The target was a phage tail assembly protein from Nitrobacteraceae, possibly a single domain of it.

Target sequence: MTGPVMEVQLTQPVNIDGVAYDKLAVASLDAIARFNTAGPERVLLSMSRVFGVPRRVIRHLTNEDTQRAGDLIVQFLNDAARASRQFEI

Starting nanobody, numbered sequentially along the chain: QVQLQESGGGLVQTGGSLRLSCKASGRGYTIGIMAWSRQAPGKQREFVASINMARDTTYYSGSVKGRFTVSRDNAKETVYLQMNDLKPEDSAVYYCAAFATRRVGGPLQLSLYWGRGTQVTVSS

Computed backbone of the complex, before any changes:
């Protein structure tokens, strides 16, 4: 399977402060590694940092787009933690 | 500890190509994903590309898709970033990163390790 870009096309674009957001793209690996699931505000902040967008953009996503963005992050973390056929050092 | 050492950076003209390498070393860890990020002066470090070491699937940022290719060498602990059709906006320090877990028993513990970086400068 060819590897797509690390981004999610939004089904409902978000306009915040005159800026239109039609996709979310991963901007920070540090933010993925430090993703904090200890409550809704910490999840929102973590997603903001992963995608490099203001928190209000994350807050205004539809539930569907929020889940699609979260699934990308979860898949990345699950793949990073999986041990099968991993290159070993 | 996982140690990452990048090499292959340098000065290249617009439209040129460059291949970066990242060698991973250390004991007691399994690497699930290796990735490249970059940081230009005055900007935050941004994701460039990654490879899932278990499935050999690759991911690219939109800004580099179609121009950059990440690959691995099964005989060595090395991943590569082939950068083609380079542009001045690609100028940055490029960092290798590894998501690694502890190989021996106990709870699964995921860690992110970074290399020291290698400078890529694309002249117009």
């Amino acid at each position: 399977m060819t590897g797509p870009v690390m981004e999610v096309q939004l089904t409902q674009p978000v306009n915040i402060d005159g800026v239109a957001y039609d996709k979310l793209a991963v901007a920070s690996l540090d933010a993925i590694a430090r993703f904090n699931t200890a409550g809704p505000e910490r999840v929102l902040l973590s997603m903001s940092r992963v995608f490099g967008v203001p928190r209000r953009v994350i807050r205004h996503l539809t539930n569907e787009d929020t889940q699609r963005a979260g699934d990308l992050i979860v898949q990345f973390l699950n793949d990073a933690a999986r041990a099968s056929r991993q290159f070993e050092i | 500890q996982v140690q990452l050492q990048e090499s292959g950076g340098g000065l290249v003209q617009t439209g040129g190509s460059l291949r970066l390498s990242c060698k991973a070393s250390g004991r007691g860890y399994t690497i699930g994903i290796m990735a490249w990020s970059r940081q230009a002066p005055g900007k935050q470090r941004e994701f460039v590309a990654s490879i899932n070491m278990a499935r050999d699937t690759t991911y690219y940022s939109g800004s580099v898709k179609g121009r950059f290719t990440v690959s691995r060498d099964n005989a060595k602990e090395t991943v590569y970033l082939q950068m083609n059709d380079l542009k001045p906006e690609d100028s940055a320090v490029y960092y290798c990163a590894a998501f690694a877990t502890r190989r021996v028993g106990g709870p699964l513990q995921l860690s992110l390790y970074w290399g020291r970086g290698t400078q890529v400068t694309v002249s117009s």

All structures and binding effects described here were predicted, and none were measured.

## Variant 1: Ile33→Asp

Ile33, in the nanobody's first binding loop (CDR1), rested against the target's Phe76, Asp79 and Ala80. With aspartate there, the variant ranked lower than the starting design, which remained the running best. The model could not place it reliably on the target. The mutation probably removed hydrophobic packing while putting a negative charge beside the target's Asp79.

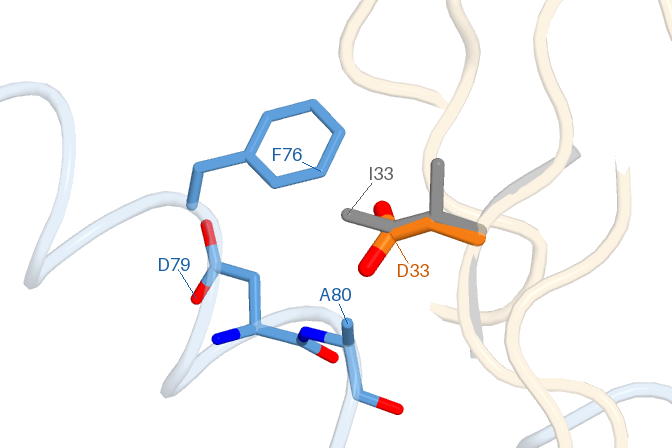
Ile33→Asp laid onto the earlier design's pose, with the old side chain gray, the new one orange and the target's Phe76, Asp79 and Ala80 blue. Only one of the repeated predictions is pictured each time, with dashes for its possible hydrogen bonds; the text goes by what most predictions agree on, which may be fewer bonds.

## Variant 2: Thr101→Ser

Thr101 in CDR3 lay against the target's Ala81. Changing it to serine left predicted binding about the same, and the mutation was not kept. Ser101 only grazed Ala81, and the binder's Ile31 lost contact with the target's Ile89. Serine retains the hydroxyl, so threonine's methyl group apparently contributed little.

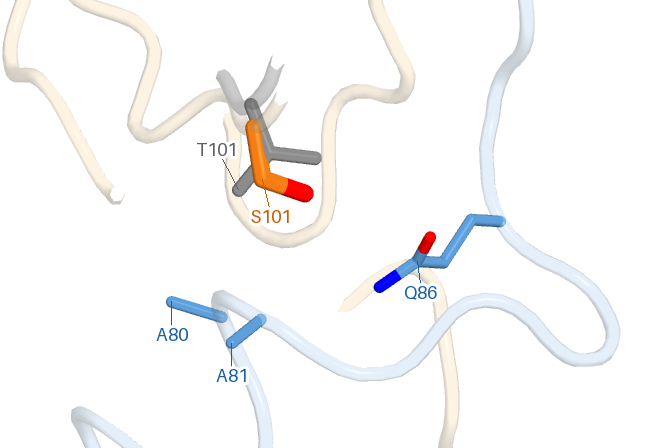
Thr101→Ser beside the target's Ala80, Ala81 and Gln86.

## Variant 3: Leu110→Tyr

Tyrosine replaced Leu110, a CDR3 residue that touched Ala80 on a target helix. By the model, this variant was less likely to bind than the running best. No dependable pose emerged, but a larger, rigid ring with a polar tip may have fitted the helix less well than leucine.

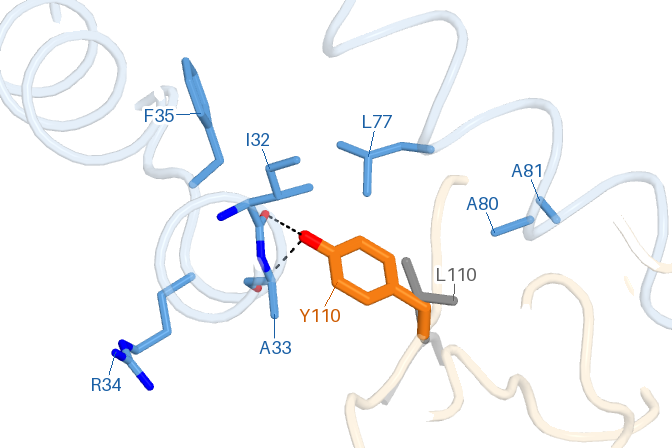
Leu110→Tyr among target residues including Ala33, Leu77, Ala80 and Ala81.

## Variant 4: Thr57→Ser

Thr57 in CDR2 had no consistent contact with the target. The serine variant ranked about level with the running best and was not adopted. Its placement was uncertain, though a neutral result seemed reasonable for a conservative change at a residue with no steady partner.

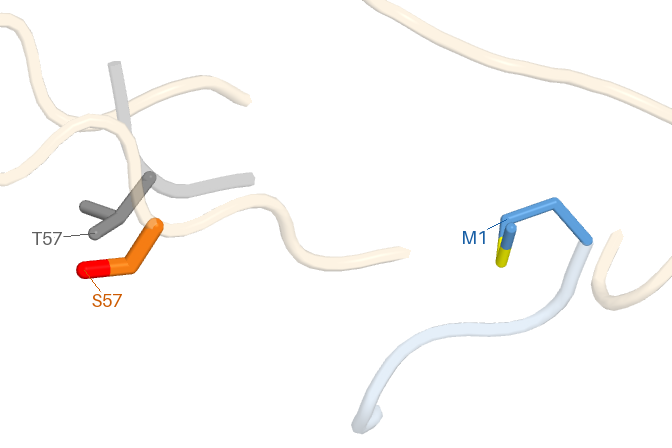
Thr57→Ser with the target's Met1.

## Variant 5: Leu108→Pro

Leu108 in CDR3, which leaned on the target's Ala81, became proline. The mutation was predicted to boost binding, and this variant became the running best.

Pro108 made no lasting target contact, and the binder's Thr101 also left Ala81. However, framework residue Asn74 gained contacts with the target's Gln86 and Phe87, including a hydrogen bond to Gln86. Proline restricts the backbone, so it may have reshaped the loop and let the nanobody settle differently.

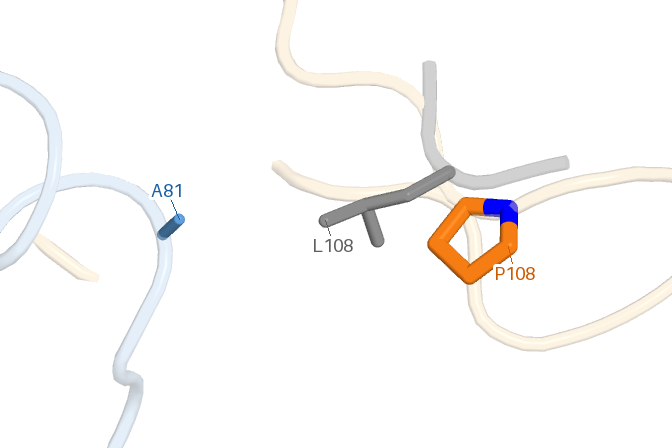
Leu108→Pro near the target's Ala81.

## Variant 6: Thr58→Ala

Thr58 in CDR2 had initially formed a backbone hydrogen bond with the target's Gly3, but had no stable contact in the running best. Alanine there ranked higher and was carried forward with Pro108.

Ala58 only brushed the target's Pro4. Elsewhere, the binder's Phe47 gained contact with the target's Val26, and backbone hydrogen bonds returned from the binder's Phe47 and Tyr60 to the target's Ala27 and Pro4, respectively. The binder's Arg55 and Asn74 lost their respective contacts with the target's Asp79 and Gln86. The smaller side chain perhaps eased backbone pairing nearby.

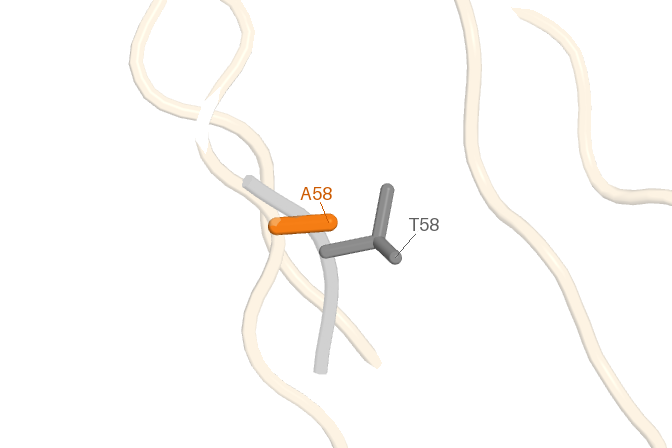
Thr58→Ala, with no target residue close enough to draw.

## Variant 7: Gly32→Phe and Ile33→Leu

Two CDR1 neighbors changed together: Gly32, which skimmed the target's Asp79 and Ala80, became phenylalanine, and Ile33, which contacted both and Phe76, became leucine. The variant ranked far lower than the running best and had no trustworthy pose. A ring in place of glycine could have crowded the target helix, although the two effects could not be separated.

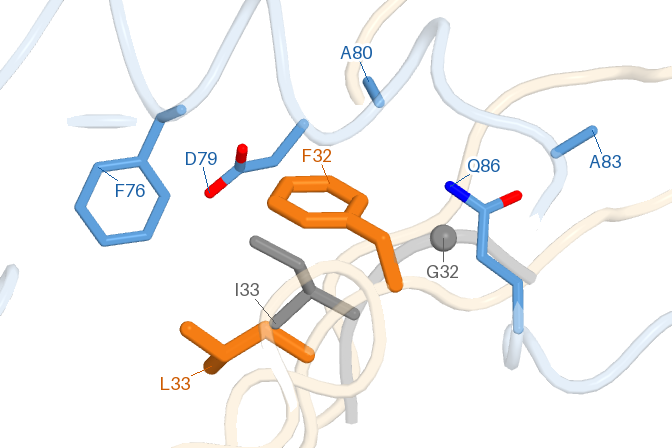
Gly32→Phe and Ile33→Leu with the target's Phe76, Asp79, Ala80, Ala83 and Gln86.

## Variant 8: Leu110→Lys and Leu112→Glu

In CDR3, Leu110 met the target's Ala80, while Leu112 lay against its Leu29, Asp30 and Ala33. Substituting lysine and glutamate, respectively, was predicted to diminish binding sharply. The model found no convincing arrangement for the complex. Burying charges on this mostly nonpolar patch was probably costly, and the target's Asp30 may have repelled the new glutamate.

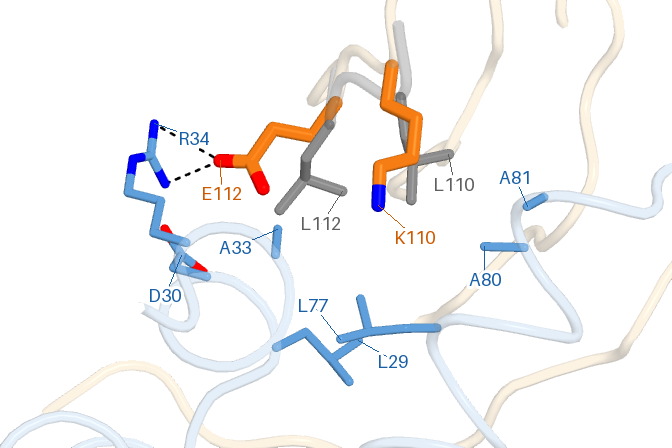
Leu110→Lys and Leu112→Glu facing target residues including Leu29, Asp30, Ala33 and Ala80.

## Variant 9: Gly32→Ser

The binder's Gly32, in light contact with the target's Asp79 and Ala80, was changed alone to serine. The model judged this variant far less likely to bind than the running best and could not position it with confidence. Either there was little room for a side chain, or the loop needed a backbone shape that favors glycine.

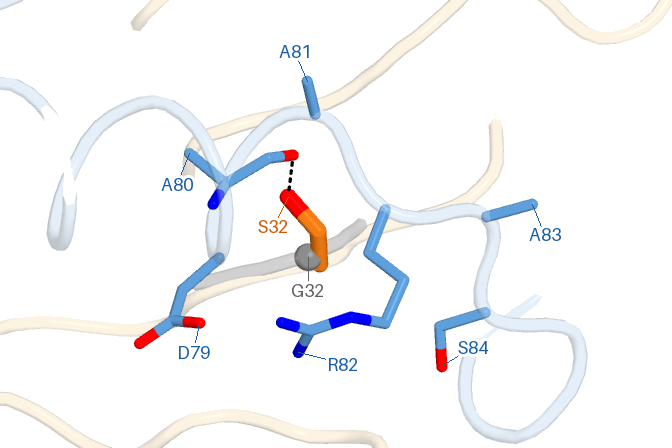
Gly32→Ser beside the target's Asp79 through Ser84.

## Variant 10: Tyr29→Arg

Arginine replaced Tyr29 in CDR1, whose backbone was hydrogen-bonded to that of the target's terminal Ile89. The variant ranked lower than the running best.

Arg29 scarcely reached Ile89. The binder's Gly28 and Arg103 also lost hydrogen bonds to that residue, and its Ile31 lost a backbone bond to the target's Phe87. Tyrosine may have helped hold CDR1 in a shape that paired with the target's tail.

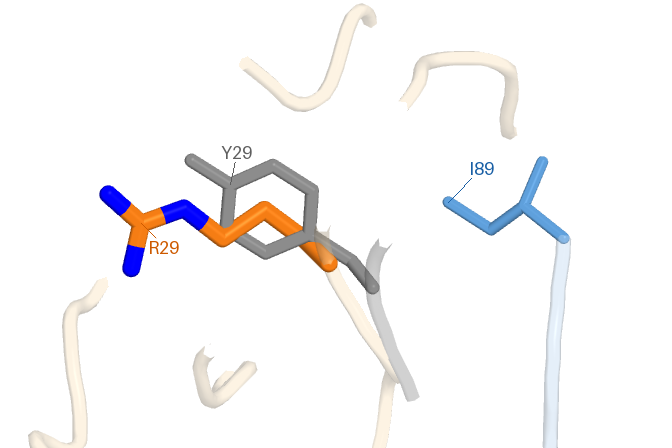
Tyr29→Arg next to the target's Ile89.

## Variant 11: Phe99→Leu

Phe99 in CDR3 bridged two helical parts of the target, touching Leu29 and Ala33 on one and Phe76 and Ala80 on the other. Leucine in its place was predicted to diminish binding greatly. The resulting pose was too uncertain to interpret. Although still hydrophobic, leucine probably could not fill the space covered by the aromatic ring.

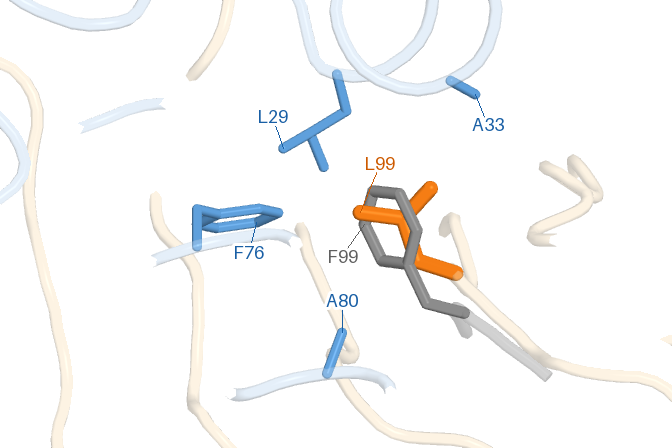
Phe99→Leu amid the target's Leu29, Ala33, Phe76 and Ala80.

## Variant 12: Thr30→Gly and Val104→Arg

Thr30 in CDR1, which touched the target's Ala83 and Glu88, became glycine, while Val104 in CDR3, which had no regular partner, became arginine. This variant ranked far higher and took over as the running best.

Gly30 lightly touched the target's Ser84, Phe87 and Glu88, and Arg104 made no steady contact. The binder's Ala54 now met the target's Ala83 and Gln86, and its Thr101 formed a hydrogen bond to Ser84. The binder's Val2, Ile33 and Phe99 lost contact with the target's Ile89, Asp79 and Ala80, respectively. Glycine may have let the target's tail reseat, or arginine may have attracted acidic residues from a distance, but neither mutation was tested alone.

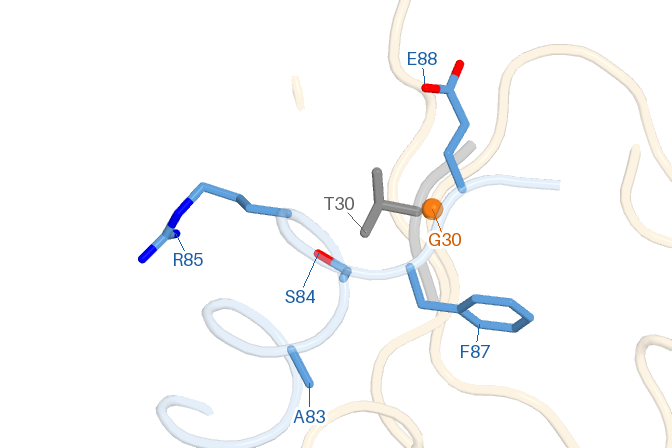
Thr30→Gly with the target's Ala83, Ser84, Arg85, Phe87 and Glu88.

## Variant 13: Gly32→Ala

The binder's Gly32 now skimmed the target's Ala80, Ala83 and Ser84. Adding a methyl group to make alanine left the nanobody far less likely to bind, by the model. No reliable pose was found. As with serine, the result suggested that this position depended on glycine's small size or backbone freedom.

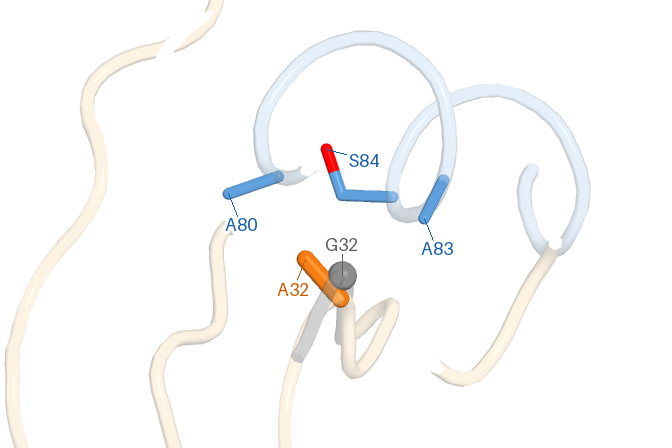
Gly32→Ala against the target's Ala80, Ala83 and Ser84.

## Variant 14: Gly28→Val

Gly28 in CDR1 shared a backbone hydrogen bond with the target's Ile89. With valine there, the variant ranked far lower than the running best. Val28 pressed against Ile89, but the hydrogen bond was gone. The branched side chain may have disfavored the backbone geometry needed for that bond.

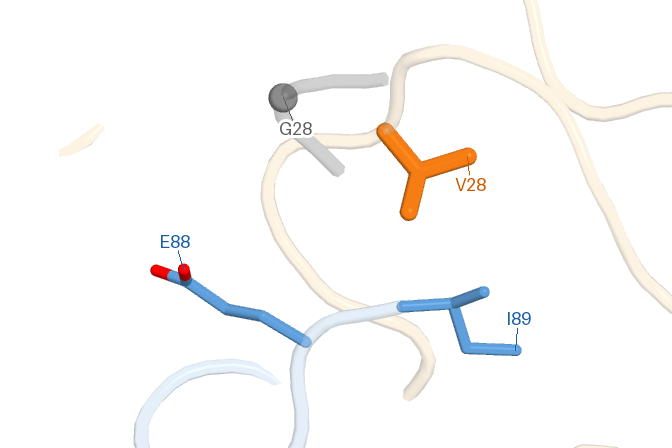
Gly28→Val beside the target's Glu88 and Ile89.

## Variant 15: Tyr29→Lys and Gly32→Arg

In CDR1, lysine replaced Tyr29, a backbone partner of the target's Ile89, and arginine replaced Gly32, which lay close to its Ala80, Ala83 and Ser84. Together they were predicted to diminish binding severely. The model gave no credible pose. Earlier single mutations made both positions suspect, particularly 32, where even alanine had been poorly tolerated.

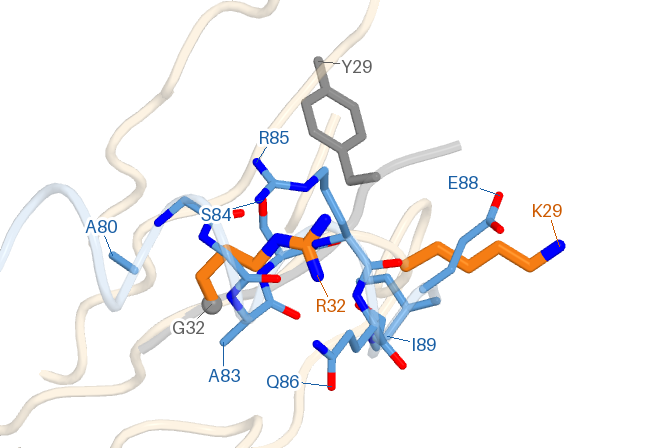
Tyr29→Lys and Gly32→Arg laid onto the earlier design's pose, with the target's Ala80 through Ile89.

## Variant 16: Ala97→Val

Ala97, at the base of CDR3, made only glancing contact with the target's Leu29. The valine variant ranked lower than the running best. Val97 sat more firmly against Leu29, but the binder's Leu112 and Trp114 both lost contact with that residue, and Trp114 lost its hydrogen bond to the target's Asp30. The added bulk seemed to displace more useful interactions.

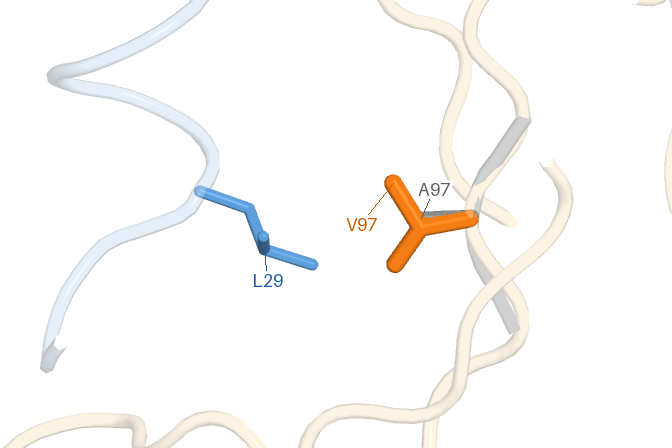
Ala97→Val next to the target's Leu29.

## Variant 17: Gly30→Leu and Ile33→Val

The binder's Gly30, which brushed the target's Ser84, Phe87 and Glu88, became leucine, and its Ile33, which rested on the target's Phe76 and Ala80, became valine. By the model, the variant was far less likely to bind than the running best.

Leu30 lay against Glu88, and Val33 reached the target's Phe76, Asp79 and Ala80. The binder's Val2 and Phe99 regained their earlier contacts, while its Thr101 lost the hydrogen bond to the target's Ser84. This partial reversal of variant 12 hinted that a side chain at position 30 hindered the preferred fit, though Val33 may also have contributed.

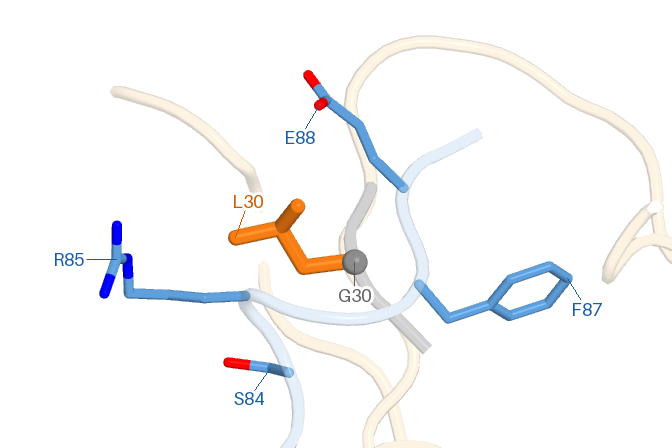
Gly30→Leu with the target's Ser84, Arg85, Phe87 and Glu88.

## Variant 18: Gly28→Leu

Leucine was placed at the binder's Gly28, whose backbone bonded to the target's Ile89. This variant ranked far lower than the running best. Leu28 kept no consistent target contact. Since valine had also lost the hydrogen bond, this part of the loop probably relied on glycine's flexibility or compactness.

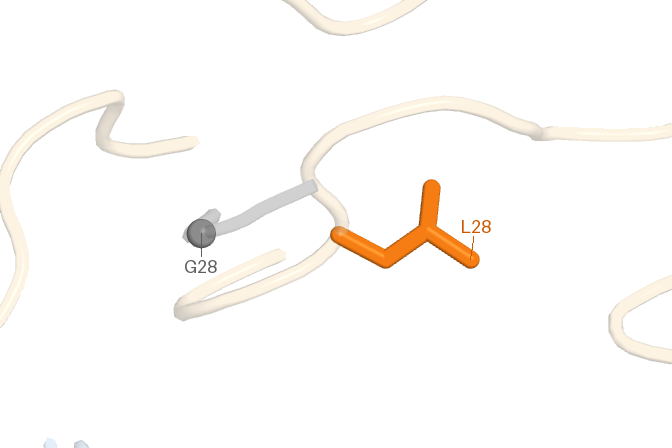
Gly28→Leu with the old binder laid onto the new pose and no target residue near enough to draw.

## The overall best and what the predictions favored

Variant 12 was the overall best and ranked far higher than the starting design, with a confidently predicted interface. It carried Thr30→Gly, Thr58→Ala, Val104→Arg and Leu108→Pro.

Final sequence: QVQLQESGGGLVQTGGSLRLSCKASGRGYGIGIMAWSRQAPGKQREFVASINMARDTAYYSGSVKGRFTVSRDNAKETVYLQMNDLKPEDSAVYYCAAFATRRRGGPPQLSLYWGRGTQVTVSS

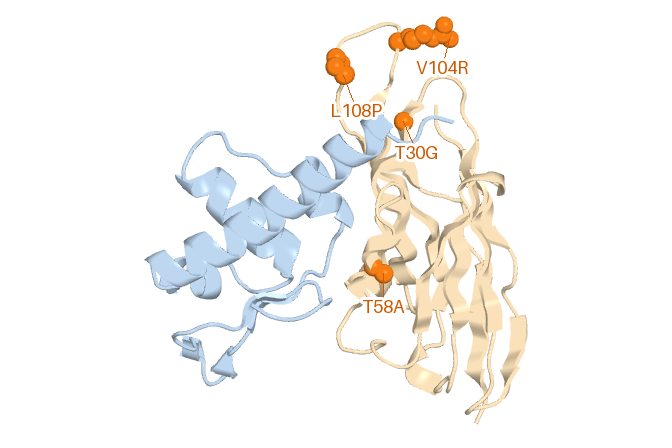
The whole final complex, with the target pale blue, the binder pale orange and the side chains that differ from the start as orange spheres.

Against the target's helices, the predictions favored well-fitted hydrophobic side chains. The binder's Ile33, aromatic Phe99, Leu110, Leu112 and Trp114 together covered the target's Leu29, Ala33, Phe76 and Ala80, with a small Ala97 apparently leaving them room.

On either side, the modelled interface used backbone pairing. The binder's Gly28, Tyr29 and Ile31 bonded to the target's tail at Phe87 and Ile89, while its Phe47 and Tyr60 bonded to the target's Ala27 and Pro4. The binder's aromatic Tyr59 lay along the target's Pro4 to Met6, its Thr101 offered a hydrogen bond to the target's Ser84, and its Arg103 formed a salt bridge with the target's Glu88.

The predictions favored glycine at binder positions 28 and 32, alanine at 58, proline at 108, and Gly30 together with Arg104. None of the retained mutations made firm target contact, so their benefit was probably indirect. The changes to avoid were charges on the hydrophobic patch, leucine in place of the ring at 99, extra bulk at 97 or 110, a basic residue at 29, and side chains added to the CDR1 glycines.